User: The target is phosphinothricin acetyltransferase from Melghiribacillus thermohalophilus.

Target sequence: MIIREAQEQDFKAILNIMNFYIQNTTYTFTTEIQTMEKLTRWYHQLGSRYPFLVADLHGVIAGYAYLSPYRPKEAYQHTAELTIYLDRAYQGKGVGGKLMKAILDQAAERNFHTVISVITSDNRSSIAFHKRFGFQYAGELKEVGYKKNSWISTVYYQWMSSRNR

Starting binder: NEKEIIEDIKELIEVIKIVAEYYVKDGDPNIDDYIKKMEKKIKKFEKEIEKNGGSEEVKKLFKKLKKEFKKLKKEVKEYEKKQ

Modelled complex:
Amino acid sequence: MIIREAQEQDFKAILNIMNFYIQNTTYTFTTEIQTMEKLTRWYHQLGSRYPFLVADLHGVIAGYAYLSPYRPKEAYQHTAELTIYLDRAYQGKGVGGKLMKAILDQAAERNFHTVISVITSDNRSSIAFHKRFGFQYAGELKEVGYKKNSWISTVYYQWMSSRNR
Amino acid sequence: NEKEIIEDIKELIEVIKIVAEYYVKDGDPNIDDYIKKMEKKIKKFEKEIEKNGGSEEVKKLFKKLKKEFKKLKKEVKEYEKKQ
Repeated sequence: MIIREAQEQDFKAILNIMNFYIQNTTYTFTTEIQTMEKLTRWYHQLGSRYPFLVADLHGVIAGYAYLSPYRPKEAYQHTAELTIYLDRAYQGKGVGGKLMKAILDQAAERNFHTVISVITSDNRSSIAFHKRFGFQYAGELKEVGYKKNSWISTVYYQWMSSRNR
Repeated sequence: NEKEIIEDIKELIEVIKIVAEYYVKDGDPNIDDYIKKMEKKIKKFEKEIEKNGGSEEVKKLFKKLKKEFKKLKKEVKEYEKKQ
């Protein structure tokens, strides 16, 4: 298994993972199907500042992770948001841990001070997963999302870079 | 280097089994691309084994890899017929 920067040839597989979670879960508040055009535009908007990684298992993309701007104001420039998803077939096989380690190593290398994950409250496995990688609880916004006939809270988990300041 | 070849073949066998078990049933749009990539990898292993030789373990694993890949291709064809 290789953890590497995403390439345009991976986008079809990344879309398949994204759209599975969009259509079939409450783990993202995105409701519109992602398209090749939108993903390509998003990838280029992230640019070289924000890593976009894939887990490559002999040409099969088992998951992806990326950093993105936390908020648009300049004061937040040292804070990134983490997005990480696995193809459901690869859950519980160590792929997530390797992706998480790699994306957090990239966050430290690129001098991000802190990384925020925003997780839907019903996604208990993601919450447990983030805790194992040194994220700490930072808050909850109650019932801010509505999807699949349910009001869903968001929980915030925060990783602090160990680099000296 | 034989240790790395053994690990790569075992990993590819596992990937083939996952694709057969989960992706074929779901009609994953990337199946044809994955088949092409797997075929290229299997051809690379075959050439490496022919050139450098291989232990009995490598040869047994490579036979298993080809068998699992053949099974996967059959399942993909059967799925496509039902569409």

Expert: All structures and effects described here come from computed predictions, not measurements, and real binding may differ.

User: What happens with glutamate in place of Val19 and leucine in place of Asn30, in the binder's first and second helices?

Expert: Predicted affinity is higher, and this design becomes the current lead. Val19 only grazes the target's Val60, whereas the longer, polar Glu19 hydrogen-bonds to the target's Tyr90. Leu30 gives up asparagine's hydrogen bond to the target's Ala13 backbone but still rests against Lys12 and Ala13, whose hydrocarbon portions may suit it. The binder's Asp28 also leaves the like-charged target Asp87, though it loses a hydrogen bond to Asn16. Neither swap can be credited alone.

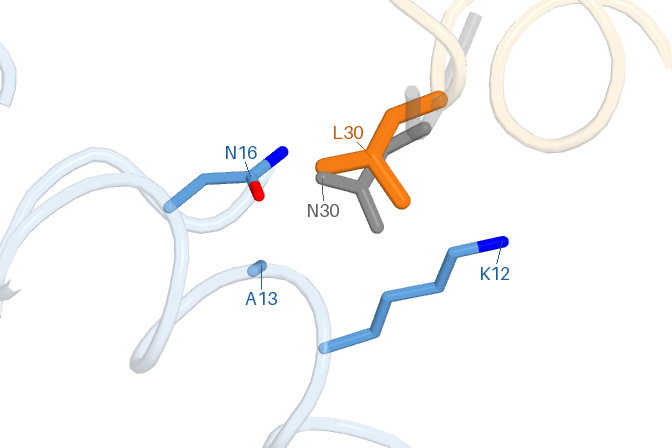
Leucine in place of Asn30 near the target's Lys12, Ala13 and Asn16, with the old side chain gray, the new one orange and target residues blue. Throughout, dashed lines are the polar contacts of just the one model drawn; the text counts only contacts that most of the models share.

User: And glutamine in place of Tyr22, in the first helix?

Expert: It comes out behind in the prediction, so the lead stands. Both side chains touch the target's Ala89, but glutamine offers less nonpolar surface than a ring. The neighboring binder Tyr23 also loses its hold on the target's Asp87, suggesting that Tyr22 steadies this end of the helix.

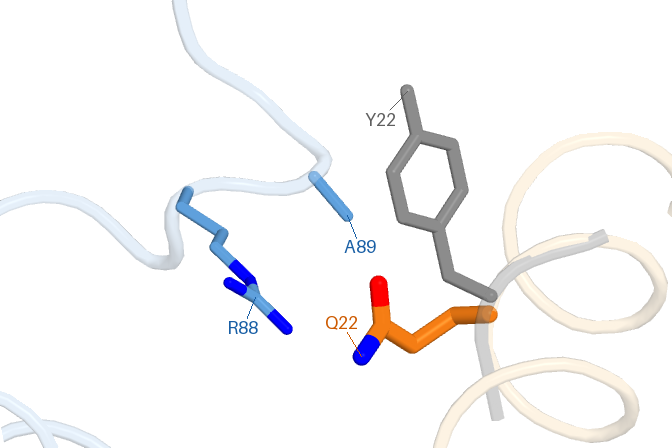
Glutamine in place of Tyr22, beside the target's Arg88 and Ala89.

User: What about leucine in place of Asp8, isoleucine in place of Leu12, glutamine in place of Tyr22 and glutamate in place of Lys44?

Expert: Predicted affinity is far lower, with no reliable placement on the target. In the lead, Asp8 and Leu12 both touch the target's His58, while Lys44 has no lasting contact. Disturbing the His58 site may compound the loss of Tyr22, but the effects cannot be separated.

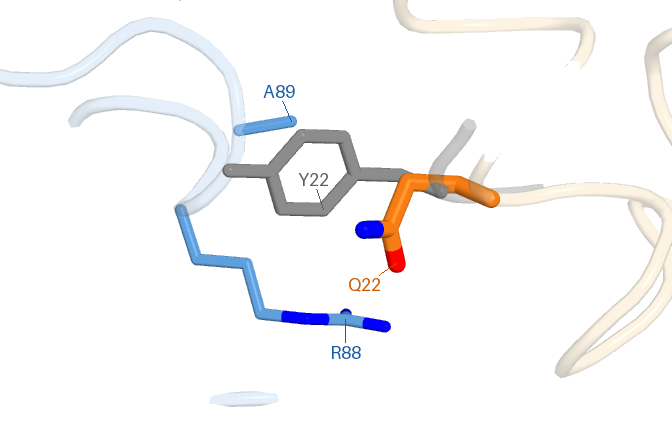
Glutamine in place of Tyr22, overlaid on the earlier pose near the target's Arg88 and Ala89.

User: How does lysine in place of Glu80, in the third helix, fare?

Expert: The swap is predicted to be advantageous and joins the lead. Neither residue makes steady contact with the target, so the interface does not explain the gain.

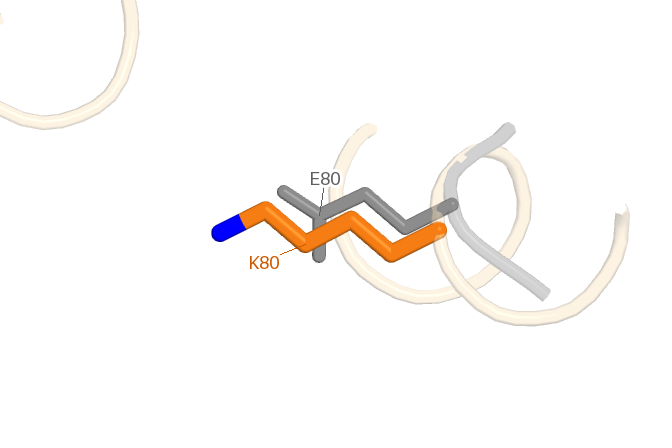
Lysine in place of Glu80, with no target residue close enough to show.

User: Serine in place of Tyr23, in the first helix?

Expert: This design falls far behind in the prediction and has no dependable bound position. Tyr23 hydrogen-bonds to the target's Asp87 and lies along the loop from Asp87 to Ala89. Serine keeps a hydroxyl, but probably lacks the reach for that bond and the bulk to cover the loop.

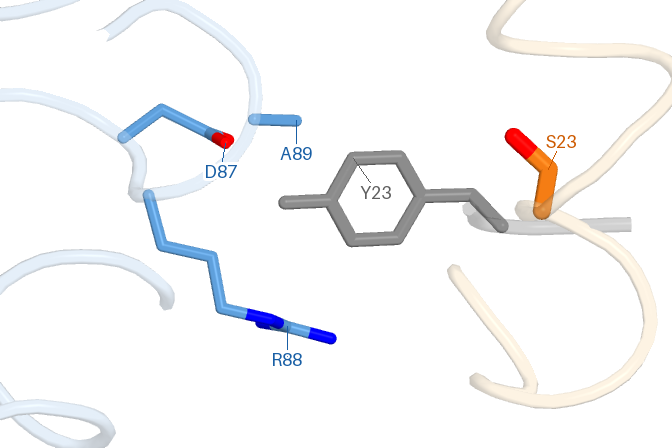
Serine in place of Tyr23, overlaid on the earlier pose by the target's Asp87, Arg88 and Ala89.

User: What does arginine in place of Asp8 do, early in that helix?

Expert: It is predicted to be severely damaging, leaving the binding arrangement uncertain. Asp8 sits against the target's His58 and hydrogen-bonds to it through its own backbone. Arginine has the same backbone, so its length or reversed charge is the likelier problem.

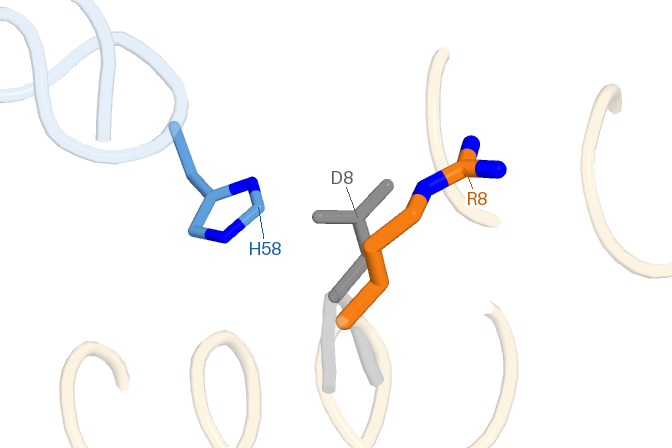
Arginine in place of Asp8, next to the target's His58.

User: And aspartate in place of Glu19?

Expert: Predicted affinity is much lower, and the binder finds no convincing position. Aspartate keeps the charge but is one carbon shorter, so it may miss the target's Tyr90. It also favors helices less than glutamate does, which could unsettle this stretch.

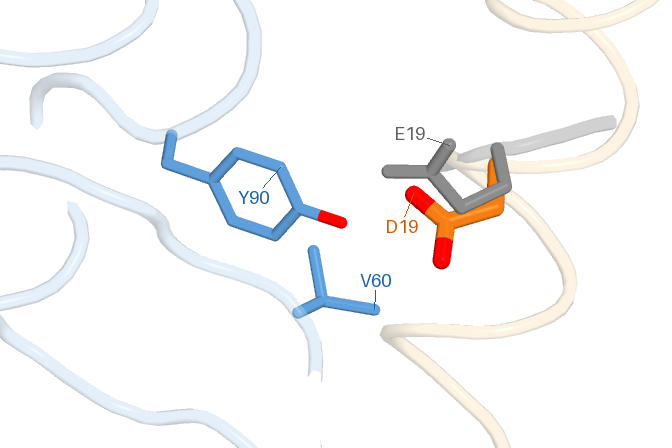
Aspartate in place of Glu19, overlaid on the earlier pose near the target's Val60 and Tyr90.

User: How about arginine in place of Lys41, in the second helix?

Expert: That comes out ahead in the prediction and is carried forward. In the lead, Lys41 simply leans on the target's His58. Arg41 keeps that contact and adds a hydrogen bond, plausibly because its broad guanidinium group offers donors in more directions.

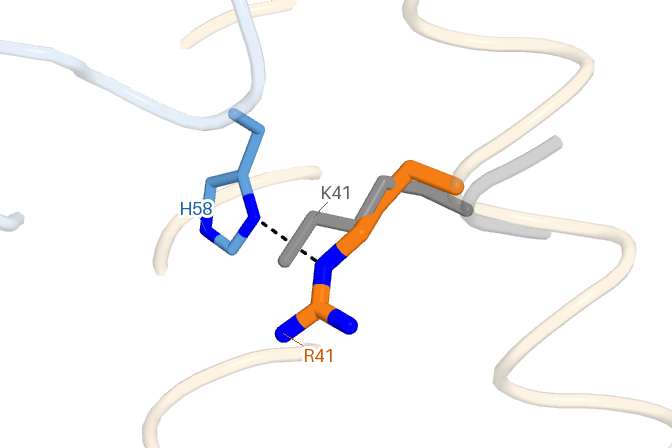
Arginine in place of Lys41, beside the target's His58.

User: With Lys80 and Arg41 now present, what does glutamine in place of Tyr22 do?

Expert: Here it is predicted to be very damaging, more so than on the earlier lead, and no trustworthy complex emerges. Losing the ring against the target's Ala89 is again the likely cause, though the contacts do not explain the larger penalty.

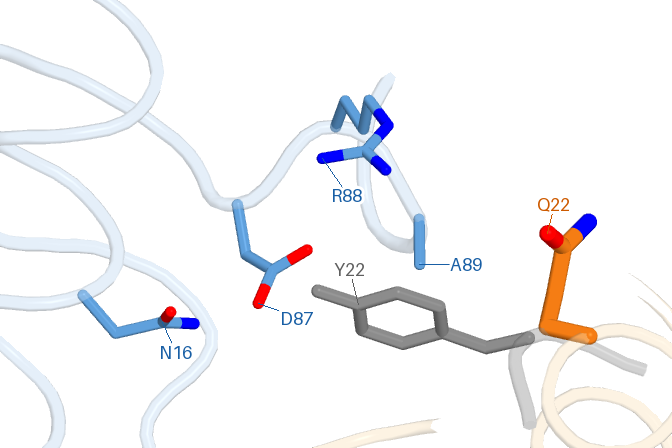
Glutamine in place of Tyr22, overlaid on the earlier pose with the target's Asn16, Asp87, Arg88 and Ala89.

User: What about threonine in place of Glu11, in the first helix, with phenylalanine in place of Tyr34, in the second?

Expert: The pair lands far behind in the prediction, without a settled docking position. Glu11 hydrogen-bonds to the target's His58 and Met1 backbone and touches Leu57, a span threonine is probably too short to cover. Tyr34 lies over the target's Gly59 and Val60 and hydrogen-bonds to the Ile61 backbone, and phenylalanine lacks its hydroxyl. Either loss could matter.

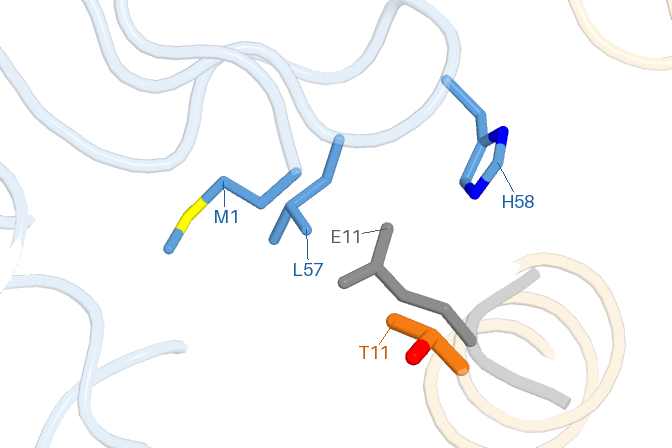
Threonine in place of Glu11, overlaid on the earlier pose by the target's Met1, Leu57 and His58.

User: Aspartate in place of Leu30?

Expert: Predicted affinity is far lower, and the binder's placement becomes unreliable. A salt bridge to the target's Lys12 might seem possible, but leucine and asparagine, both uncharged, each fit against Lys12 and Ala13. A charge on that surface may cost too much to strip of water.

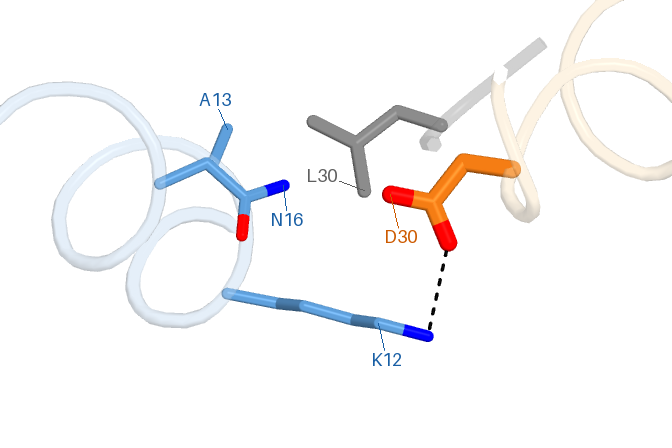
Aspartate in place of Leu30, near the target's Lys12, Ala13 and Asn16.

User: What follows from glutamine in place of Glu11, valine in place of Leu30, leucine in place of Lys37 and tyrosine in place of Phe45?

Expert: Together they are predicted to be highly damaging, with no clear binding mode. Position 11 loses its charge beside the target's His58, and position 30 gets shorter. In the second helix, leucine cannot make Lys37's side-chain hydrogen bond to the target's Gly59 backbone, while Phe45 only brushes His58 in the lead. No single swap can be blamed.

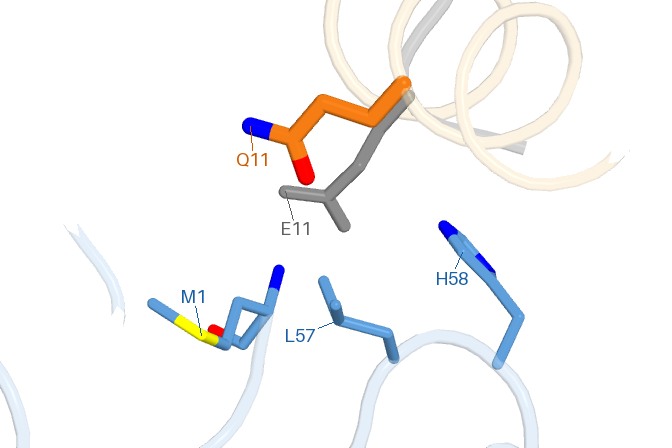
Glutamine in place of Glu11, overlaid on the earlier pose by the target's Met1, Leu57 and His58.

User: And isoleucine in place of Ala20, phenylalanine in place of Met38, lysine in place of Glu50 and serine in place of the binder's Lys60?

Expert: Predicted affinity is higher, making this the current lead. Met38, in the second helix, hardly reaches the target's Val60, whereas the Phe38 ring settles against it. That nonpolar contact may help, but it is not isolated from the other swaps, whose positions have no steady target contact before or after. Glu19's hydrogen bond to the target's Tyr90 disappears, so that bond seems dispensable here.

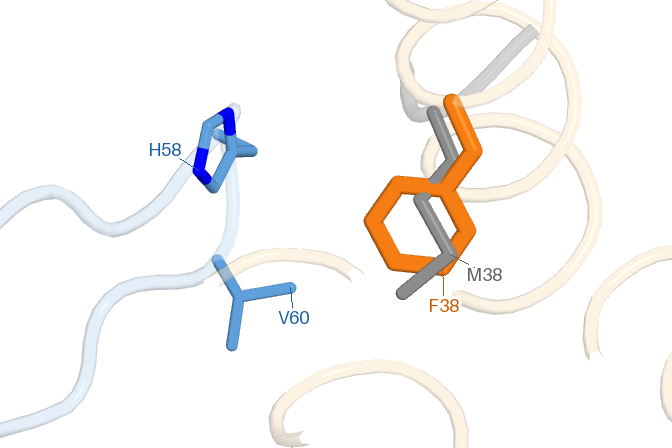
Phenylalanine in place of Met38, near the target's His58 and Val60.

User: What about alanine in place of Glu11, tyrosine in place of Glu14, and tryptophan in place of both Tyr22 and Tyr23?

Expert: The design comes out far behind in the prediction, with its position unresolved. These first-helix swaps remove Glu11's hydrogen-bonding group and the charge Glu14 needs for its salt bridge to the target's Lys93. The larger rings may also crowd the target's Asp87 and Ala89. Their separate costs are unknown.

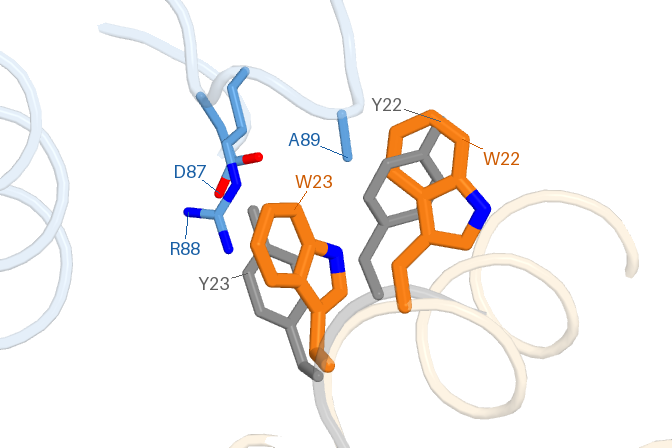
Tryptophan in place of Tyr22 and Tyr23, overlaid on the earlier pose by the target's Asp87, Arg88 and Ala89.

User: And glutamine in place of both Asp8 and Glu11, asparagine in place of Tyr22 and isoleucine in place of Phe38?

Expert: Predicted affinity is much lower, with no credible docking, so the lead is unchanged. The swaps neutralize the acids near the target's His58 and remove the rings against its Ala89 and Val60, perhaps weakening several anchors at once.

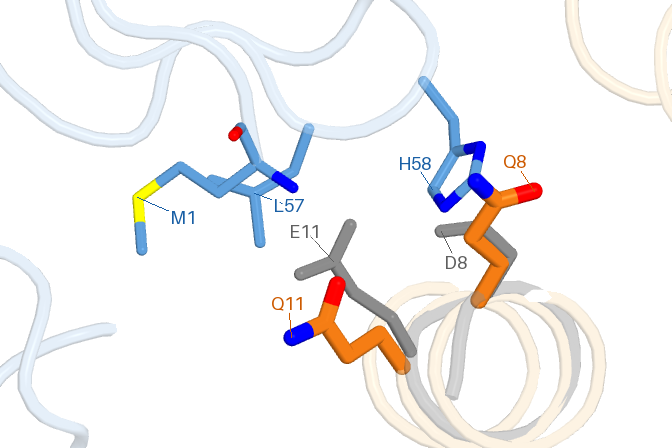
Glutamine in place of Asp8 and Glu11, overlaid on the earlier pose by the target's Met1, Leu57 and His58.

User: Which design is best overall, and what does this target want?

Expert: The best carries Glu19, Ile20, Leu30, Phe38, Arg41, Lys50, Ser60 and Lys80. Its predicted affinity is far higher than the starting binder's, and its interface is modelled with confidence.

Final binder: NEKEIIEDIKELIEVIKIEIEYYVKDGDPLIDDYIKKFEKRIKKFEKEIKKNGGSEEVKSLFKKLKKEFKKLKKEVKEYKKKQ

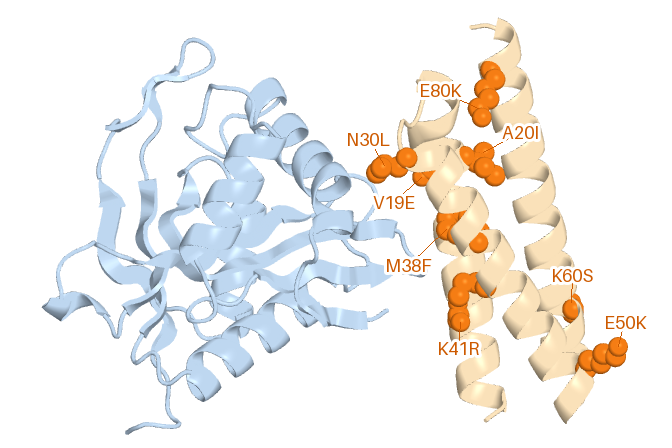
The final complex, with the target pale blue, the binder pale orange and side chains that differ from the start as orange spheres.

The predictions favor surrounding the target's His58 with the binder's Asp8, Glu11, Leu12 and hydrogen-bonding Arg41. They favor tyrosines at binder positions 22 and 23 against the target's Asp87 to Ala89 loop, and an uncharged residue such as Leu30 against its Lys12 and Ala13. In the best design, the binder's Val15, Tyr34 and Phe38 give nonpolar cover to the target's Val60, while Ile18 meets Tyr90 and Glu14 pairs with Lys93.

Single swaps argue against arginine at binder position 8, aspartate at 19 or 30, glutamine at 22 and serine at 23. The predictions also favor keeping Glu11, although it is only ever replaced alongside other residues.